Nanobody design against the repressor KstR2

The target was KstR2, an HTH-type transcriptional repressor from Pirellulaceae. The site was a mostly helical surface, rich in glutamate and glutamine, with a short adjoining loop. All structures and binding effects described here were computed estimates and would need confirming by experiment.

Target sequence: MAPTPPSQSPETNTRILDAVMQLILQGGLPAVTLSAVCRQAGISKGGLMHHFPSKESLVEAFLQRSVGDYLGAVEEVAERHEEGTGQRAKAILELFLGQSETGDCDDCAAVMVALLQGGGDEASVDEVTQTLFQWMRGDGLSAELAELIVVTLDGIWLQSLIATADTIAARKQRIQNKLNQFIDREFSMNHRRTPSSKGQV

Starting nanobody (VHH): QVQLVESGGGLVQAGGSLRLSCVVSGSTFDIIYNGWYRQAPGKQRELVAAIVGDGYTIYVDSVKGRFTISKDNAKKTVYLQMNSLKPEDTADYFCNLVYRSDDNGNVWGQGTQVTVSS

Predicted complex (target, then binder):
């Protein structure tokens, strides 16, 4: 009987990385072993090793998926805002500081745990930070406000590890309100500065 | 100065294929995001596919399984292979590149038109 090749597949990678996420949530980074991932994802060790030869590659792939999912969500939310309004900055604030949607982000929690326990490459965090900054700059946001937003998000993320949920929720709301005001003020004063001119030059 | 030039667009019948290219010219840099976006008439620009960091790829649902993003660092080129094209894929396609910079590291191309006829 010929084996069914497990190979391609976006579904197989999804199962593997969902297993990594679940193991991190259940027992932290130490719970992520090649054997445990195989059991959790329902795949053979040979199939896993073909794509991910080590724990380190599994954790890195999970972190990269999480980054990609977050960045993709920013773009999706930004599409709901009018171009030339600071749309990516608004999307970033909505996704990171919004309250009603954040209680269901298992990837976010697993990423926090993995990073706290020394998983992944510090360059991955820097890549996200720089991408967010450059996206906001590309939409025409001033460098100063873009930097303020990035540093503020880093600060809130750190505080969420140690502060109470109520304290963080209230802080997120106040900060989101204020930063949205800054964004709106900046773009209302500069309606003719269009992000699309940079994309068409 | 960094410039992006897209090519490979054109008119194609539904079910056909096109390969878009985005050639990067200018200074050497540390690329952290490569994206393909599209804008249909009367709609806002939307993400189609991207490569993030060490090569993790993202595809929007409408193109999964049909489009493939890739890059060739030696040729400084980002590709979008578009298979099984549908009339709703008709749009201007834009290459986006984000690189590490103390200034502005977010660059867009001028676009290449893709028209898919039924």
């Amino acid at each position: 009987m010929a084996p069914t090749p497990p190979s391609q597949s976006p579904e197989t990678n999804t199962r593997i990385l969902d297993a990594v996420m679940q193991l991190i949530l259940q027992g932290g980074l130490p719970a992520v072993t090649l054997s445990a991932v195989c059991r959790q994802a329902g795949i053979s060790k040979g199939g896993l090793m073909h794509h991910f030869p080590s724990k380190e590659s599994l954790v890195e792939a999970f972190l990269q998926r999480s980054v990609g999912d977050y960045l993709g969500a920013v773009e999706e939310v930004a599409e709901r805002h009018e171009e030339g309004t600071g749309q990516r900055a608004k999307a970033i604030l909505e996704l990171f500081l919004g309250q009603s949607e954040t209680g269901d982000c298992d990837d976010c929690a697993a990423v926090m745990v993995a990073l706290l326990q020394g998983g992944g490459d510090e360059a991955s965090v820097d890549e996200v930070t720089q991408t967010l900054f450059q996206w906001m700059r590309g939409d025409g946001l001033s460098a100063e406000l873009a930097e303020l937003i990035v540093v503020t998000l880093d600060g809130i993320w750190l505080q969420s590890l140690i502060a109470t949920a109520d304290t963080i929720a209230a802080r997120k709301q106040r900060i989101q309100n204020k930063l949205n005001q800054f964004i709106d003020r900046e773009f209302s004063m500069n309606h003719r500065r269009t992000p699309s001119s940079k994309g068409q030059v | 100065q960094v410039q992006l030039v897209e090519s490979g667009g054109g008119l194609v019948q539904a079910g056909g294929s096109l390969r878009l290219s985005c050639v990067v010219s200018g200074s050497t840099f540390d690329i952290i995001y490569n994206g393909w976006y599209r804008q249909a008439p009367g709609k806002q620009r939307e993400l189609v596919a991207a490569i993030v960091g060490d090569g993790y790829t993202i595809y929007v649902d409408s193109v999964k399984g049909r489009f493939t993003i890739s890059k060739d660092n030696a040729k400084k080129t980002v590709y979008l292979q578009m298979n099984s094209l549908k009339p709703e894929d008709t749009a201007d396609y834009f290459c986006n590149l984000v690189y590490r910079s103390d200034d502005n590291g977010n660059v867009w191309g001028q676009g290449t038109q893709v028209t898919v006829s039924s």

Residues were numbered sequentially along each chain, without an antibody numbering scheme. Each round made replacements in the nanobody and was compared with the parent sequence, meaning the best design up to that point.

Round 1. Tyrosine 56 in CDR2 was changed to phenylalanine, and we would expect this variant to bind more weakly than the parent sequence. Tyr56 had rested against the target's Gln64, whereas the variant could not be placed reliably. The two side chains differ only by a hydroxyl, which may have mattered on this polar surface.

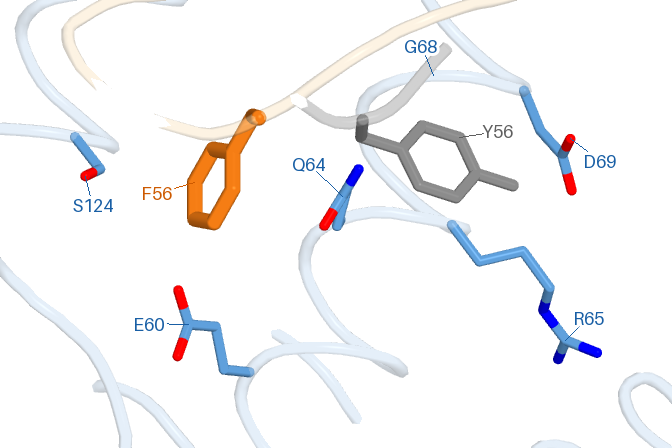
Tyrosine 56 to phenylalanine, with the old side chain gray, the new one orange and target residues, including Gln64, Arg65 and Asp69, blue. Throughout, dashed lines are the polar contacts of just the one model drawn; the text counts only contacts that most of the models share.

Round 2. Tyrosine 33 in CDR1 was changed to asparagine, and the modeling suggested that this greatly loosened binding. Tyr33 had lain against the target's Trp135, and no dependable arrangement emerged with Asn33. A small polar amide was presumably a poor substitute for an aromatic ring beside tryptophan.

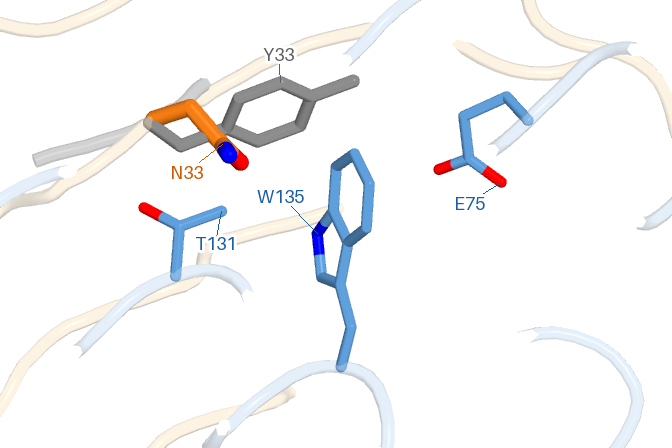
Tyrosine 33 to asparagine, overlaid on the parent's pose near target Glu75, Thr131 and Trp135.

Round 3. Isoleucine 58 in CDR2 was changed to tyrosine and asparagine 106 in CDR3 to isoleucine, giving, by the model's reckoning, a stronger binder. Position 58 moved its contact from the target's Gly68 to Gly72, where the lack of a side chain leaves room for a ring. Position 106 traded a hydrogen bond to the target's Gln134 backbone for packing against Gln134 and Trp135. Added nonpolar contact may have helped, though neither replacement could be credited alone. Both were carried forward.

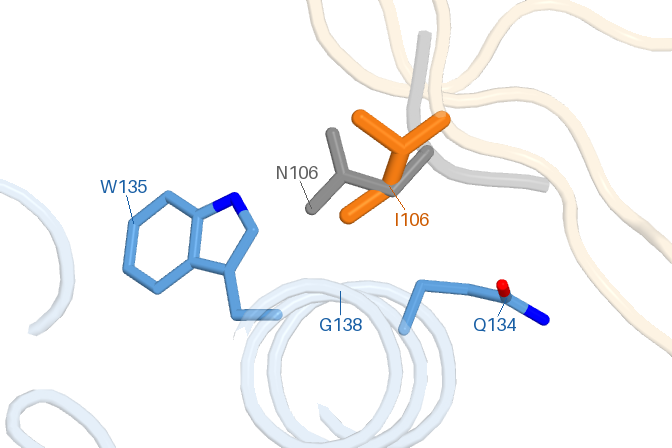
Asparagine 106 to isoleucine, with target Gln134, Trp135 and Gly138.

Round 4. Tyrosine 56 was changed to phenylalanine and aspartate 103 in CDR3 to asparagine, and the modeled variant probably bound far less strongly. In the new parent sequence, Tyr56 lay along the target's Gln64, Arg65 and Gly68 and hydrogen-bonded to Asp69, while Asp103 only grazed Gln134 and Arg137. The variant's position was uncertain. Phenylalanine cannot make that hydrogen bond and asparagine removes a charge, but the two effects could not be separated.

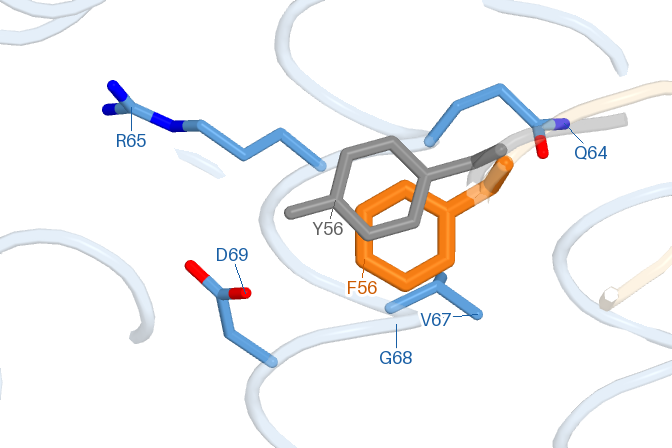
Tyrosine 56 to phenylalanine, overlaid on the parent's pose near target Gln64, Arg65, Gly68 and Asp69.

Round 5. Tyrosine 33 was changed to proline, and predicted affinity fell sharply relative to the parent sequence. Tyr33 had been touching the target's Thr131 and Trp135, and the model found no convincing complex with Pro33. Like asparagine, proline probably lacked the reach to fill this space, and it may also have constrained the loop.

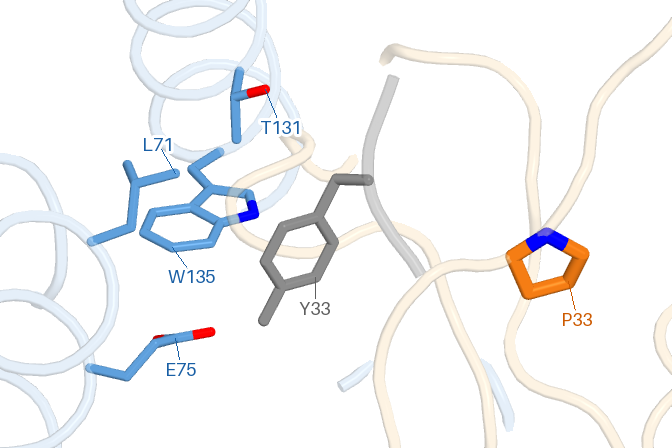
Tyrosine 33 to proline, overlaid on the parent's pose near target Leu71, Thr131 and Trp135.

Round 6. With tyrosine 56 changed to serine, the nanobody likely ranked far below the parent sequence in predicted binding. It had no well-defined placement on the target. Serine keeps a hydroxyl but is probably too short to reach the target's Asp69, and it has no ring to lay along the helix. Taken with phenylalanine, this suggested that the position needed both ring and hydroxyl.

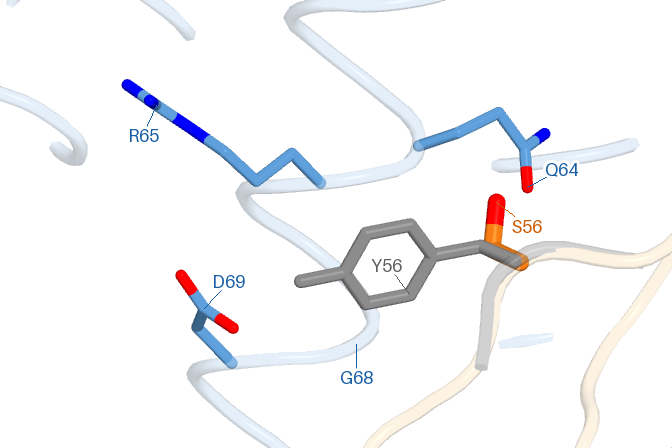
Tyrosine 56 to serine, overlaid on the parent's pose near target Gln64, Arg65, Gly68 and Asp69.

Round 7. For aspartate 103 to isoleucine, we would expect much weaker binding than the parent's. Asp103 had made only glancing contact with the target's Gln134 and Arg137, yet the variant could not be positioned with confidence. Such light contacts did not explain so large an effect.

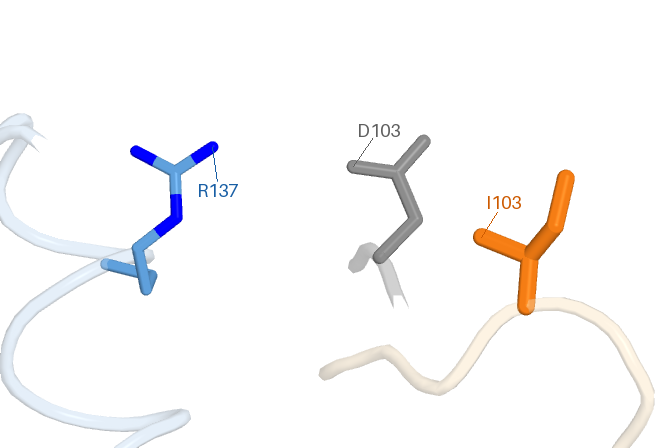
Aspartate 103 to isoleucine, overlaid on the parent's pose near target Arg137.

Round 8. Aspartate 103 was changed to valine, which the modeling suggested loosened binding severely. Again no reliable complex formed, so a smaller branched, nonpolar side chain was no remedy. Aspartate may have supported the shape of CDR3 or been attracted to the target's Arg137, but the contacts established neither explanation.

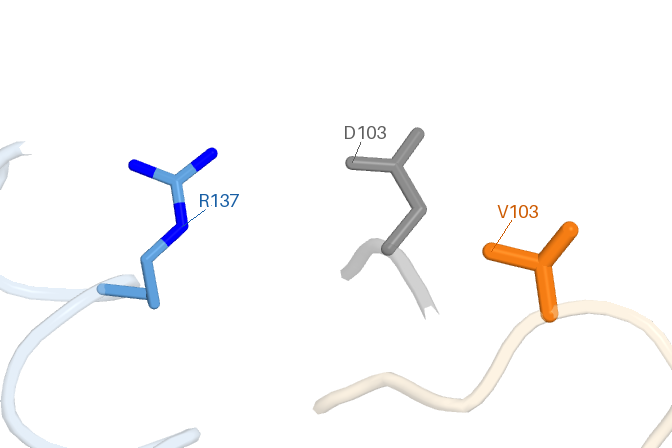
Aspartate 103 to valine, overlaid on the parent's pose near target Arg137.

Round 9. Arginine 100 in CDR3 was changed to threonine, and by the model's reckoning the result was a weaker binder. Arg100 had formed a salt bridge with the target's Asp126, whereas the short, neutral Thr100 merely brushed Gln130. The nanobody's Tyr58 picked up contact with the target's Asp69, but this apparently did not make up for the lost charge pair.

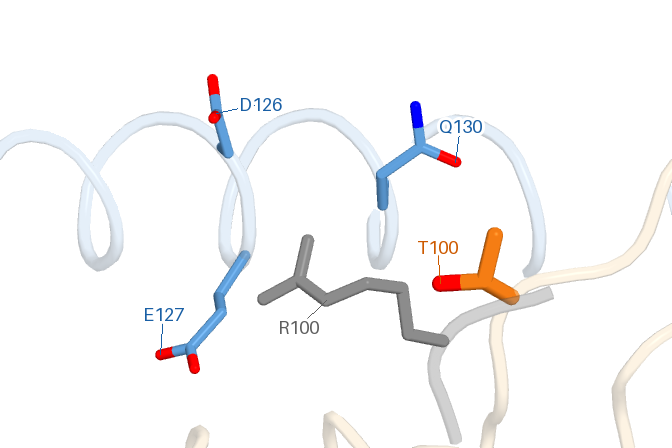
Arginine 100 to threonine, with target Asp126, Glu127 and Gln130.

Round 10. Isoleucine 32 in CDR1 was changed to leucine, and the modeled variant probably bound more strongly. Both side chains sat against the target's Glu127 and Gln130, and the nanobody's Tyr58 gained contact with the target's Asp69. That gain had also appeared in round 9, so the contacts offered no clear explanation. Leucine's different branching may simply have fitted better. Leu32 joined the parent sequence.

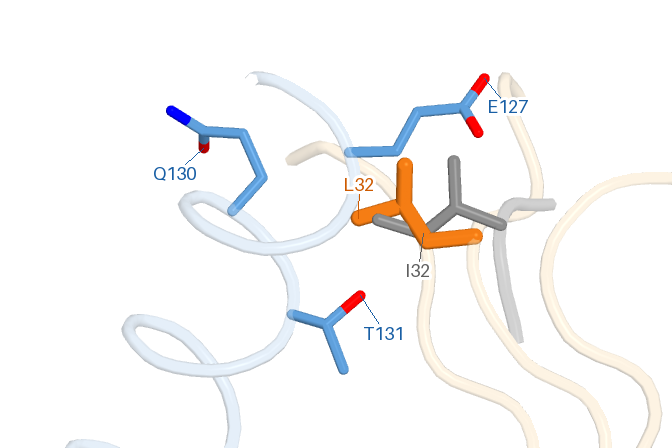
Isoleucine 32 to leucine, with target Glu127, Gln130 and Thr131.

Round 11. Tyrosine 56 was changed to serine and arginine 100 to asparagine, and computed affinity decreased greatly. The variant had no trustworthy placement. It lacked both the tyrosine that hydrogen-bonded to the target's Asp69 and the arginine that paired with Asp126. Ser56 alone had already brought a large predicted loss, so the share due to Asn100 was unknown.

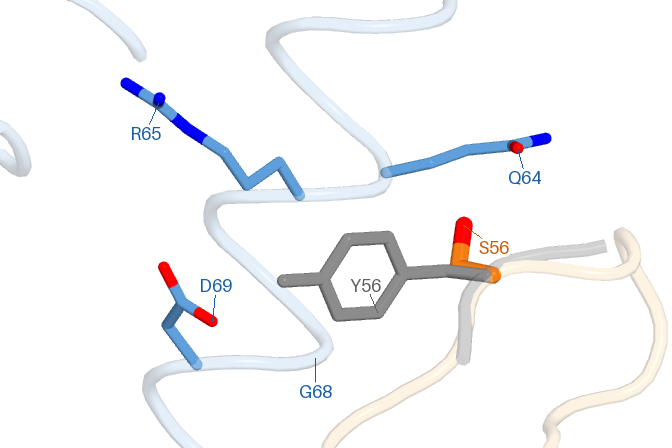
Tyrosine 56 to serine, overlaid on the parent's pose beside target Gln64, Arg65, Gly68 and Asp69.

Round 12. With tyrosine 58 changed to arginine and isoleucine 106 back to asparagine, the nanobody likely ranked below the parent sequence in predicted binding. Arg58 stayed against the target's Gly72 and formed a salt bridge with Asp69, but lost tyrosine's hydrogen bond to Glu76. Asn106 touched the target's Gly138 instead of Gln134 and Trp135. Elsewhere, the nanobody's Tyr33 lost contact with Thr131, and its Leu47 with Glu75. The new salt bridge seemed not to offset these losses, though neither replacement could be singled out.

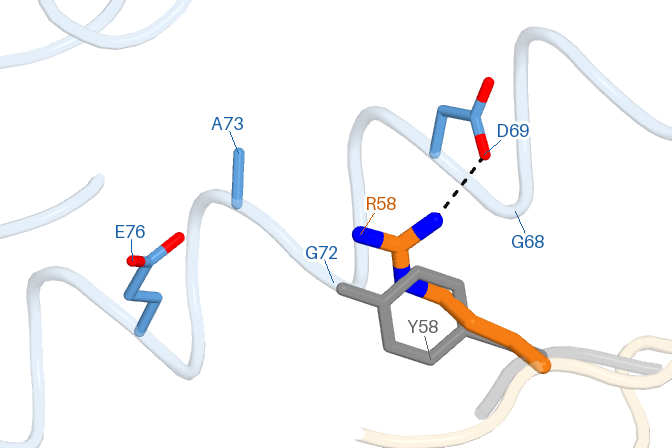
Tyrosine 58 to arginine, with target Asp69, Gly72 and Glu76.

Round 13. For serine 101 to proline, in CDR3, we would expect far weaker binding. Ser101 had made a backbone hydrogen bond to the target's Gln134, while Pro101 kept no consistent contact. Proline has no backbone NH and restricts loop shape, either of which could account for this.

The interface also shifted farther away. The nanobody's Tyr56 left the target's Arg65 and Gly68 for Leu63 and Val67, its Gly55 gained a backbone hydrogen bond to Gln64, and its Leu47 lost one to Glu79.

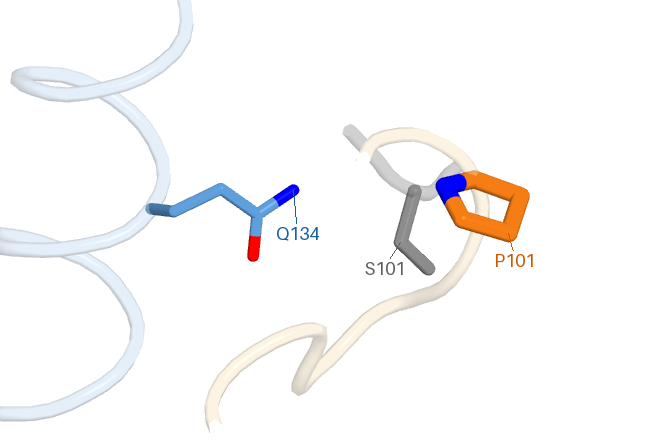
Serine 101 to proline, with target Gln134.

Round 14. Tyrosine 56 was changed to asparagine and aspartate 103 to glutamate, and the modeling suggested a much looser complex. Its arrangement was uncertain. Asn56 is polar but lacks the ring that had covered the target's Gln64, Arg65 and Gly68, while Glu103 keeps the negative charge on a longer side chain. Either could have contributed, so this did not show whether charge alone sufficed at position 103.

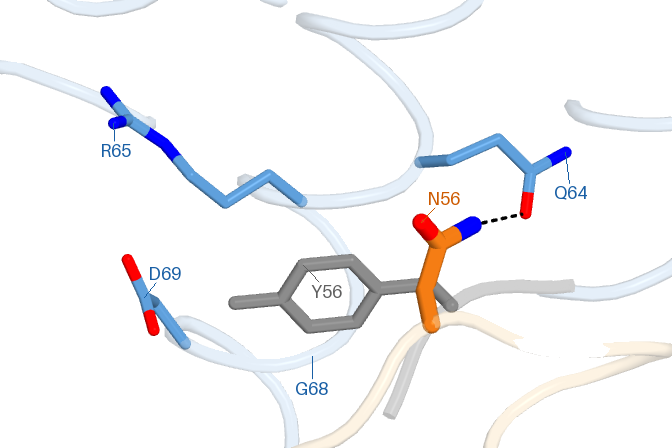
Tyrosine 56 to asparagine, with target Gln64, Arg65, Gly68 and Asp69.

Round 15. Tyrosine 33 was changed to tryptophan, giving, by the model's reckoning, a far stronger binder. Tyr33 had touched the target's Thr131 and Trp135. Trp33 gave up Thr131, kept Trp135 and reached Leu71 and Glu75, so its larger ring system probably filled the space between the two helical stretches better. This agreed with the predicted losses for the smaller asparagine and proline.

The nanobody's Val52 also moved from the target's Leu71 to Gly68, while Tyr56 added packing on Asp69 and Tyr58 on Glu76. Trp33 was kept.

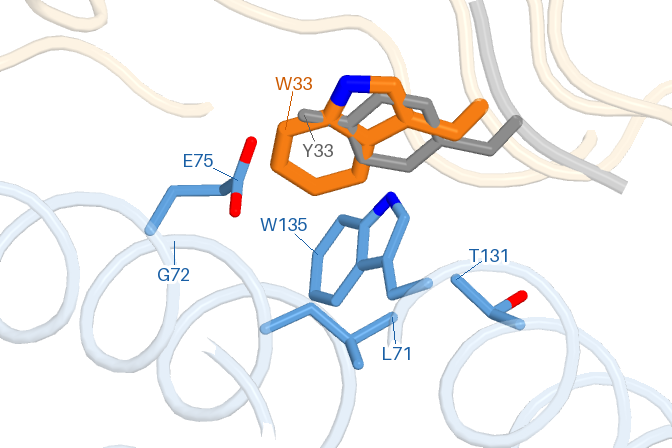
Tyrosine 33 to tryptophan, with target Leu71, Glu75, Thr131 and Trp135.

The best design overall came from round 15 and carried Leu32, Trp33, Tyr58 and Ile106. It was predicted to bind far better than the starting nanobody, with a confidently modeled interface.

Final nanobody: QVQLVESGGGLVQAGGSLRLSCVVSGSTFDILWNGWYRQAPGKQRELVAAIVGDGYTYYVDSVKGRFTISKDNAKKTVYLQMNSLKPEDTADYFCNLVYRSDDNGIVWGQGTQVTVSS

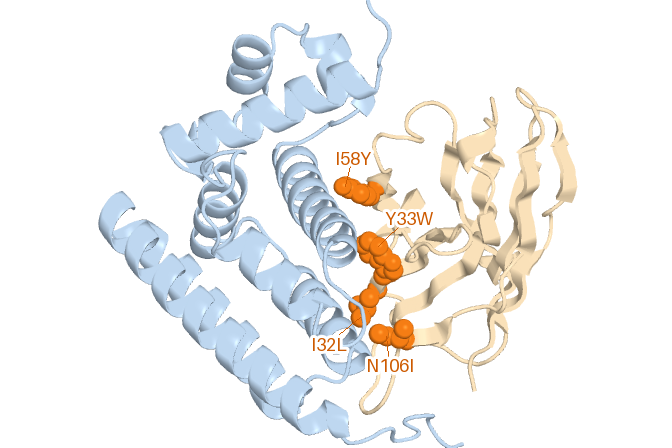
The final complex, with the target pale blue, the nanobody pale orange and side chains that differ from the start as orange spheres.

For this target, the predictions favored a large aromatic at nanobody position 33, with tryptophan spanning the target's Leu71, Glu75 and Trp135. They favored tyrosine at 56, its ring along the helix and its hydroxyl at the target's Asp69, and arginine at 100 opposite Asp126. Leucine was preferred to isoleucine at 32. Tyr58, hydrogen-bonded to the target's Glu76, and nonpolar Ile106, against Gln134 and Trp135, were favored as a pair.

The modeled interface also rested on backbone hydrogen bonds from the nanobody's Ser101 and Gly105 to the target's Gln134. Framework residues Tyr37, Gln44 and Leu47 made hydrogen bonds along the target's Glu75 to His81 stretch. No framework replacement was tested, including at Glu46, which sat close to the target's like-charged Glu79.

The predictions argued against small side chains at 33, against giving up either ring or hydroxyl at 56, and against losing the positive charge at 100. They also disfavored proline at 101 and branched nonpolar residues at 103, where aspartate was best retained despite its light contact with the target.